# Designing a minibinder against lactoylglutathione lyase

The target is lactoylglutathione lyase from Bacteroidota.

Target sequence: MKRITLITAILFSIIFQKAMAQNQPKNAPAILNHIAVYVADLNKATTFYESVFNLKIIPEPFKDNRHTWFTLGPAGQLHLIQGAKGNETFDKNAHLCFSVPSVDDFIKKLNAKNISFEDWSGNEKGITLRVDGVKQIYFKDSDGHWLEVNDAK

Starting binder: QEGRDYKLRESIGDDSVDMDVRIEGDRLDVNIKMKKDGYSYTLAFVVKKVDKDGKKVWNAEAKEKLRLAAKVLEKFNPKAAAIIKEVLAEVNKQ

The predicted pose of the binder on its target:
């Protein structure tokens, strides 16, 4: 009696897992897997993203000294790919955005690292203040790509 | 007809506010720059009247933006917050 009940429950669990997989919508929305950033100096860019955003490096399959992979947890991965020429100018409207618990504390980190930031309009050390109370700042990575940091929940 | 302007310019030590709000025709512009505790803040937006039943009106979204701006400004400059509340009162009259 107890052995048959346990075996039945295990079999039901296995069948349920298969049914859940087979019933996934075939038109499900795409899930963001990663964002790639093209960089000139991989070690410099890796140090920047790791130290500024406290990102965790994860294994990557290439093993060619041209790739760094970071996890972003549930949000996917950030991939750095070496090969950019450098000294490029990028449009501020195209930027990655990270949220932090406190923009004020994040600014202290940028100041300690001598990293300049500005508001949306380009005012040095300026903070864009949204009507909903979110603070936003903008700065560049080591290759000149625009980044936003805000305190949105 | 005639536009309405709301301005505030004050400096106390290193803190300051430079506020311009203008209602003109179907458009309301808010531009507020503040310095507080060594940092500069910019709060800026535009709202426009919308068509409703052949009439240009300020909709609920425009009024909500003004209400939220006043709430945020209470933490930075209470006089600026009070002026936004005056702007909201004017919008409610129109």
């Amino acid at each position: 009696m107890k052995r048959i009940t346990l075996i039945t429950a295990i079999l039901f669990s296995i069948i349920f897992q298969k049914a859940m997989a087979q019933n996934q919508p075939k038109n499900a929305p795409a899930i963001l897997n990663h964002i790639a950033v093209y960089v000139a100096d991989l070690n410099k860019a890796t140090t920047f993203y790791e130290s500024v955003f406290n990102l965790k490096i994860i294994p990557e399959p290439f093993k060619d000294n041209r790739h760094t992979w970071f996890t972003l947890g549930p949000a996917g991965q950030l991939h750095l790919i070496q090969g950019a020429k450098g000294n490029e100018t990028f449009d501020k409207n195209a930027h990655l955005c990270f949220s932090v618990p406190s923009v004020d504390d994040f600014i202290k980190k940028l100041n300690a690292k001598n990293i300049s930031f500005e508001d949306w309009s380009g005012n040095e050390k300026g903070i864009t203040l949204r009507v909903d109370g979110v603070k936003q700042i903008y700065f560049k990575d080591s290759d000149g790509h625009w980044l936003e940091v805000n305190d949105a929940k | 007809q005639e536009g309405r302007d709301y301005k505030l310019r004050e400096s106390i030590g290193d803190d300051s506010v430079d506020m311009d709000v203008r209602i003109e025709g179907d458009r309301l512009d808010v531009n507020i720059k503040m310095k507080k505790d060594g940092y500069s803040y910019t709060l800026a937006f535009v709202v426009k009247k919308v068509d409703k039943d052949g009439k240009k009106v300020w909709n609920a979204e425009a009024k909500e933006k003004l209400r939220l701006a006043a709430k945020v400004l209470e933490k930075f400059n209470p006089k600026a917050a009070a002026i936004i509340k005056e702007v909201l009162a004017e919008v409610n009259k129109q």

Every structure and binding effect described here is a computed prediction, not a measurement.

## F76M

F76, on the binder's helix, rests against the target's L129. With methionine in its place, predicted binding is weaker, so the starting design remains the template, the design on which each swap is made. M76 still reaches L129, but a flexible chain probably makes a less snug partner for that leucine than a broad, rigid ring.

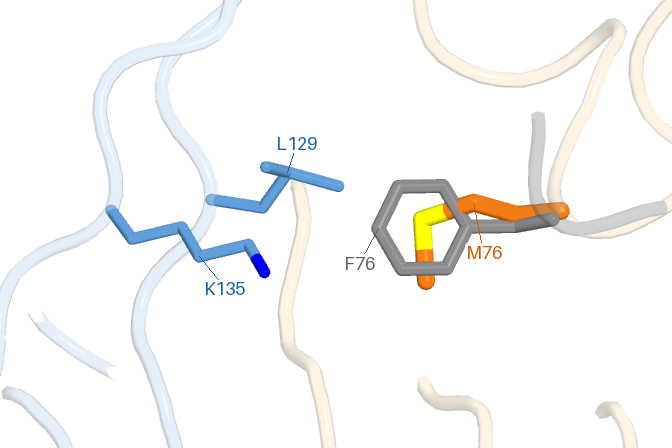
F76M near the target's L129 and K135, with the old side chain in gray, the new one in orange and target residues in blue. These views use one predicted model apiece and draw its polar contacts as dashes; the text counts only contacts that most of the models share.

## Y41H

Y41 sits on the binder's fourth strand, which pairs with the target's backbone, and its side chain touches target residues I127 and K135. The histidine variant comes out level in the prediction and is set aside. H41 keeps I127 but loses K135. Elsewhere, binder Y39 gains a hydrogen bond to the target's N111, while binder T42 loses its bond to D119. A smaller ring seems adequate here.

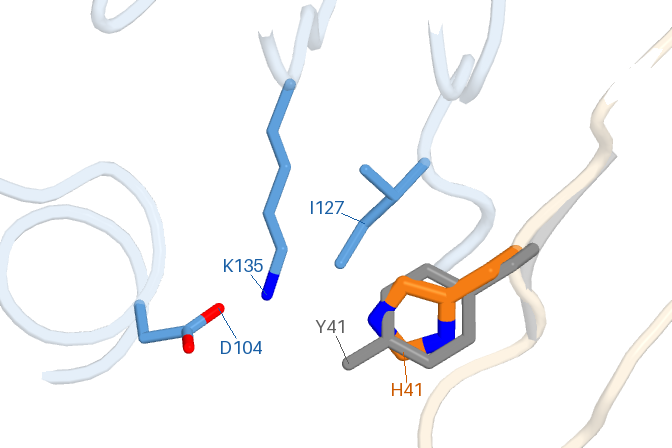
Y41H with the target's D104, I127 and K135.

## M34Y

M34, on the binder's third strand, only grazes the target's L129. Swapping it for tyrosine brings a large predicted loss, and the variant cannot be placed on the target with confidence. That leaves no contacts to interpret, though the bulky ring may crowd the binder's own core.

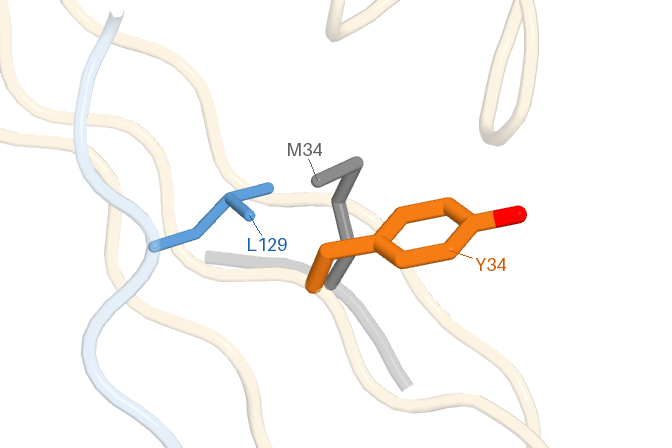
M34Y beside the target's L129.

## L43I

L43, on the pairing strand, lies against the target's L129 and V131. With isoleucine, the modelled interface deteriorates sharply. I43 holds L129 but loses V131, and new contacts from binder S40 to the backbone of K125 and from binder Y41 to L129 do not compensate. Isoleucine is as greasy as leucine but branches right next to the backbone, so shape is the likely problem.

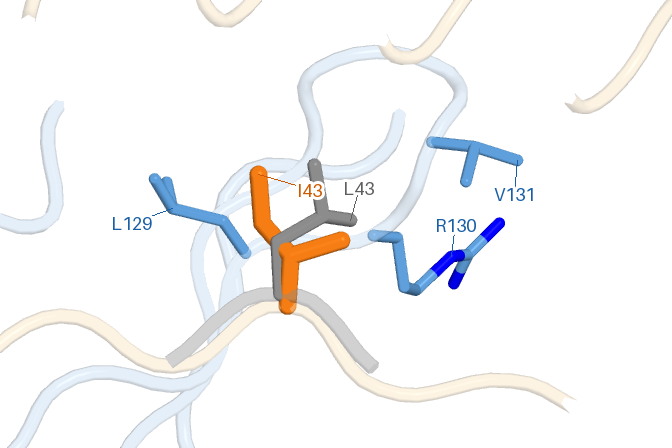
L43I with the target's L129, R130 and V131.

## Y39K

Y39, near the start of the same strand, touches the target's I107 and I127. The lysine variant comes out ahead in the prediction and becomes the template. K39 keeps I127 and trades I107 for D104, while binder L43 slips away from V131. Lysine plausibly suits this spot because its hydrocarbon stem can lie along I127 while its positive charge sits near an acidic residue, although no salt bridge is evident.

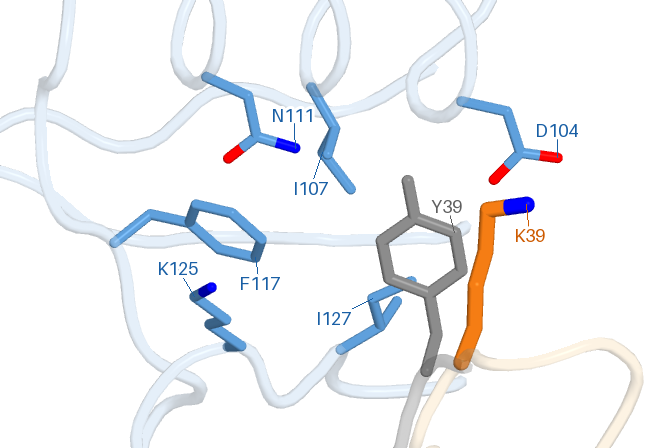
Y39K among the target's D104, I107, N111, F117, K125 and I127.

## L43Y

In the new template, L43 leans only on the target's L129. Tyrosine here leaves predicted binding about the same, and leucine stays. Y43 touches L129, R130 and V131 and hydrogen-bonds to the V131 backbone. Its neighbours shift too: the binder's L68 and V72 reach D132, V72 leaves L129, and Y41 exchanges K135 for L129. The gains and losses may cancel. Evidently a larger side chain can fit, which supports shape as the trouble with isoleucine.

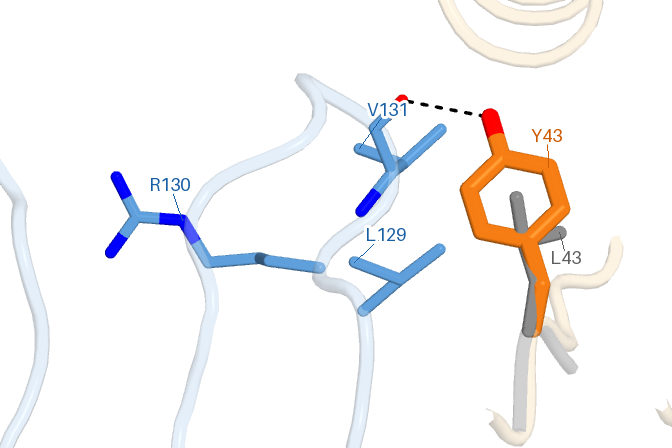
L43Y with the target's L129, R130 and V131.

## Y41D

Aspartate replaces the binder ring that lies against the target's I127 and K135. This variant falls far behind in the prediction, with no reliable binding arrangement. A short, charged side chain probably cannot cover I127 as tyrosine or histidine does, and the target's nearby D104 may repel it.

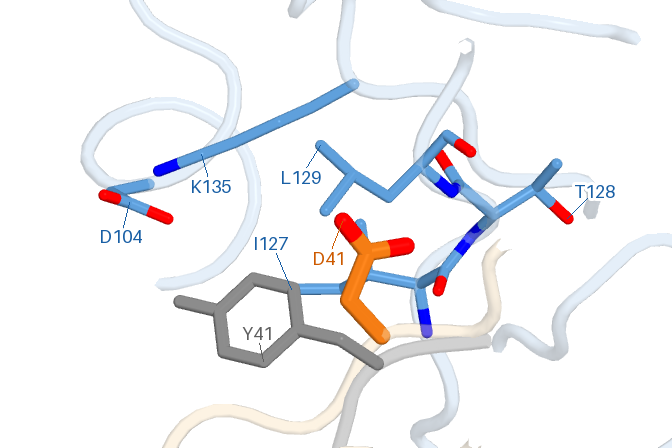
Y41D laid onto the template's pose, with the target's D104, I127, T128, L129 and K135.

## K65F

K65, on the binder's helix, just brushes the target's V131. The phenylalanine variant is inferior by the score. F65 does settle against V131, so the contacts do not explain the loss. One possibility is that lysine, which favors helices and tolerates water, serves the binder's own structure better.

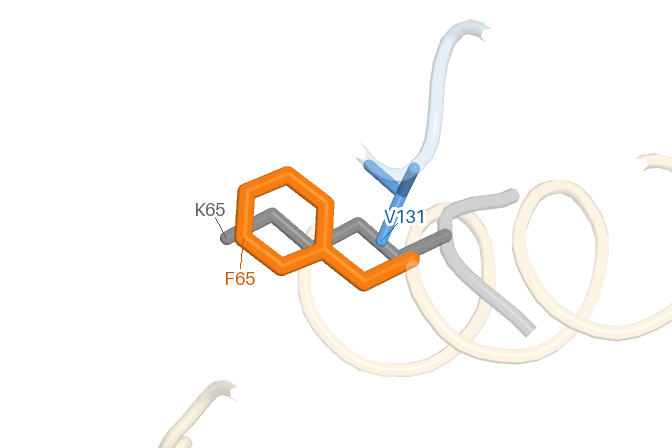
K65F next to the target's V131.

## S40Q

Binder S40 forms a backbone-to-backbone hydrogen bond with the target's I127. Glutamine makes no real difference to predicted binding and is not kept. Q40 preserves the pairing and adds a hydrogen bond to the backbone of the target's E124. Such a bond may be worth little when it ties down a flexible side chain and competes with water.

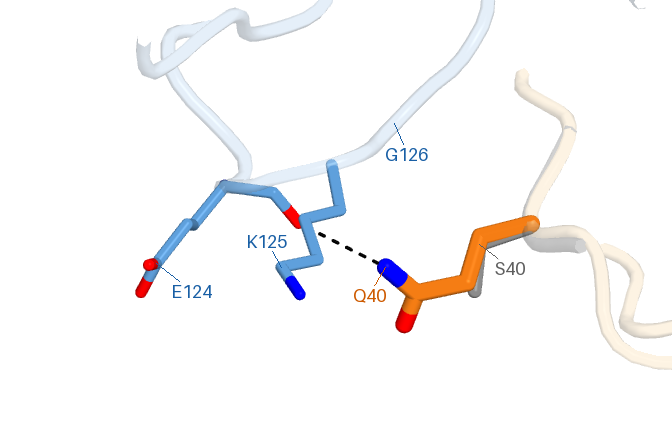
Y41's neighbour swap, S40Q, beside the target's E124, K125 and G126.

## Y41V

Valine now replaces the binder's Y41, the partner of the target's I127 and K135. Predicted binding is much weaker. V41 touches I127 and L129 but not K135, while binder K39 gains a salt bridge to D104 and binder L43 regains V131. Losing K135 is unlikely to be the whole explanation, since histidine loses it harmlessly. Taken together, the swaps suggest that this position needs a flat ring, and that being hydrophobic is not enough.

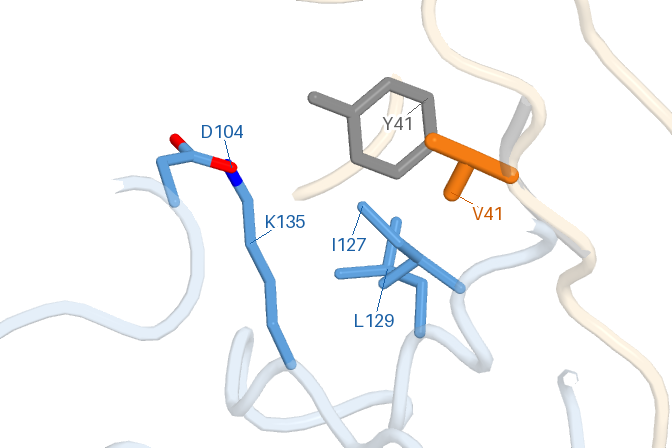
Y41V with the target's D104, I127, L129 and K135.

## A69G

A69, in the binder's helix, makes only glancing contact with the target's V131. The glycine variant ties with the template by the score, and alanine stays. G69 is just as marginal a contact, although binder L43 returns to V131. The alanine methyl group seems to contribute little to the interface.

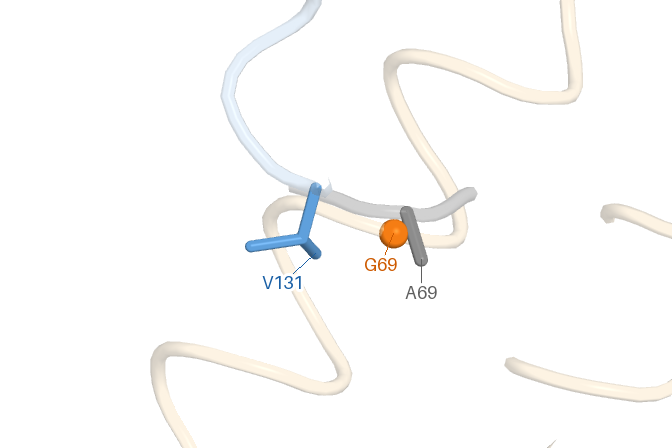
A69G near the target's V131.

## V50A

V50, on the binder's fifth strand, has no lasting contact with the target. Trimming it to alanine leaves the modelled interface essentially unchanged, so the template stands. A50 makes no steady contact either, which is the likely reason the swap goes unnoticed.

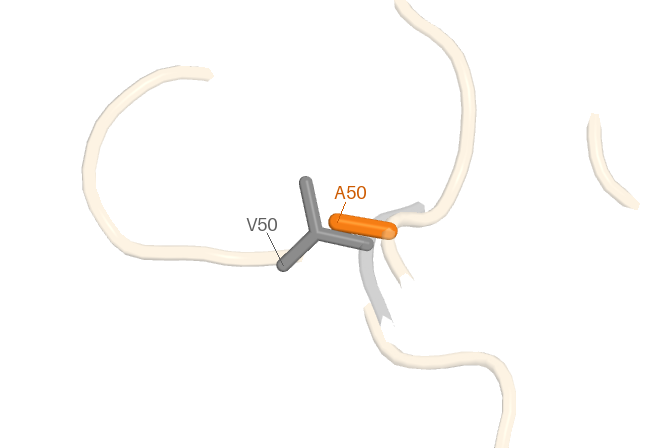
V50A, with no target residue close enough to be drawn.

## V72S

V72, on the binder's helix, nestles against the target's L129 and G133. Serine yields neither a predicted gain nor a loss, and is not adopted. S72 hydrogen-bonds to the backbone of V131 and G133 in the target's loop region, but gives up valine's nonpolar contacts, and binder L68 loses V131. This looks like an even trade of packing for hydrogen bonds.

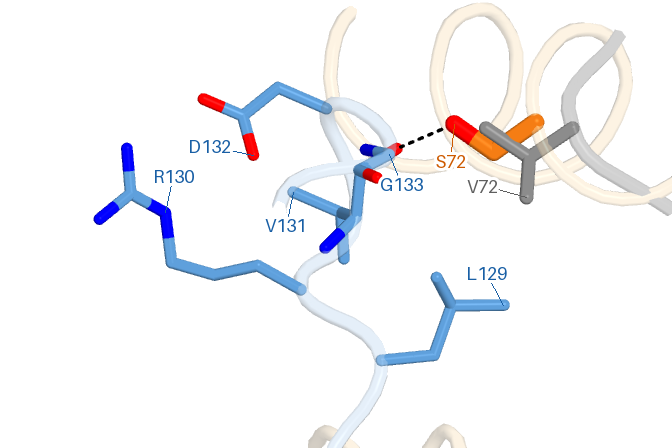
V72S along the target's L129, R130, V131, D132 and G133.

## V72T

Threonine takes the place of the same binder valine, against the target's L129 and G133. The modelled interface improves, and this variant becomes the template, carrying K39 with it. T72 keeps both of valine's contacts and also hydrogen-bonds to the backbone of V131 and G133, while binder L43 regains V131. Threonine is shaped like valine with a hydroxyl in place of one methyl, so it probably earns serine's bonds without sacrificing the packing.

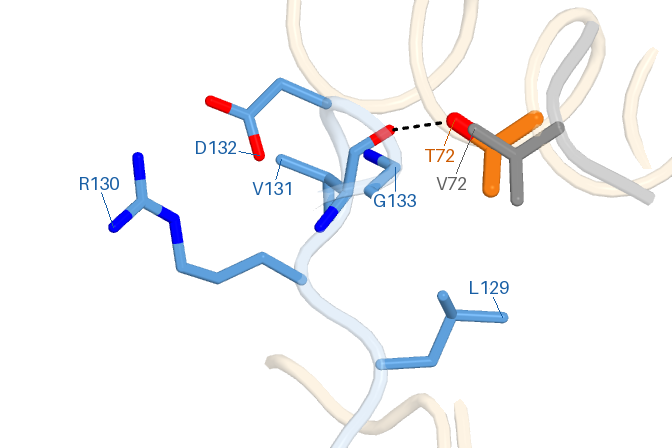
V72T along the target's L129, R130, V131, D132 and G133.

## K39R

Binder K39 lies against the target's D104 and I127. Arginine comes out even in the prediction, so lysine stays. R39 forms a salt bridge with D104 and touches both I107 and I127, yet these additions bring no clear advantage. A long, positively charged side chain seems to matter more than the exact contacts it makes.

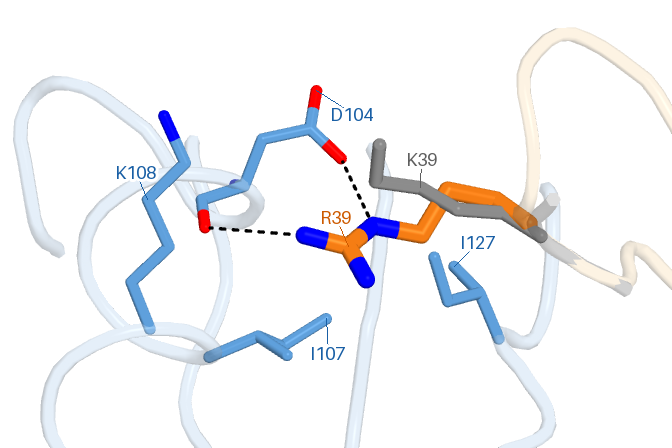
K39R with the target's D104, I107, K108 and I127.

## What this target wants

The best design is Y39K/V72T. Its predicted binding is much stronger than that of the starting design, and its interface is modelled with confidence.

Final binder: QEGRDYKLRESIGDDSVDMDVRIEGDRLDVNIKMKKDGKSYTLAFVVKKVDKDGKKVWNAEAKEKLRLAAKTLEKFNPKAAAIIKEVLAEVNKQ

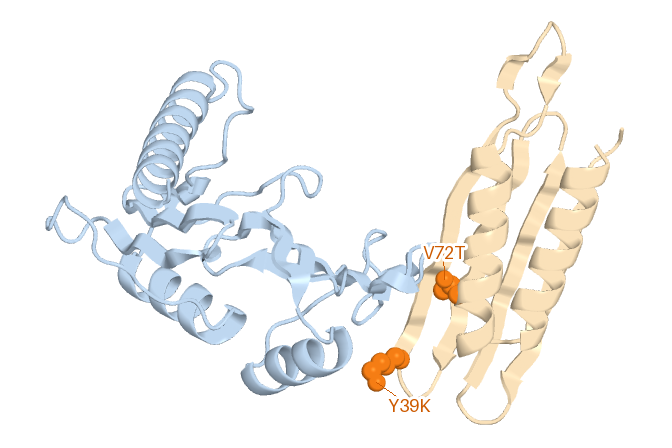
The final complex, with the target in pale blue, the binder in pale orange and the side chains that differ from the start as orange spheres.

The predictions favor a binder strand that pairs with the target's backbone, S40 with I127 and T42 with I127 and L129, while T42 also hydrogen-bonds to the target's D119. Around that pairing, the binder's Y41, L43, F45, L68, T72 and F76 cover the hydrophobic patch formed by the target's I127, L129 and V131. T42, F45 and L68 are never swapped, so their roles rest on modelled contacts alone.

On the binder, the favored side chains are lysine or arginine at 39, facing the target's D104; a ring such as tyrosine or histidine at 41; leucine or tyrosine at 43; and phenylalanine over methionine at 76. At 72, threonine does best, offering a methyl for packing and a hydroxyl for the target's backbone. Positions 40, 50 and 69 tolerate the swaps tried.

The predictions argue strongly against aspartate or valine at 41, isoleucine at 43 and tyrosine at 34, and less strongly against phenylalanine at 65. Extra contacts alone do not ensure a predicted gain. Both swaps that are kept preserve a hydrophobic contact while bringing a charge or a hydroxyl near a suitable partner on the target.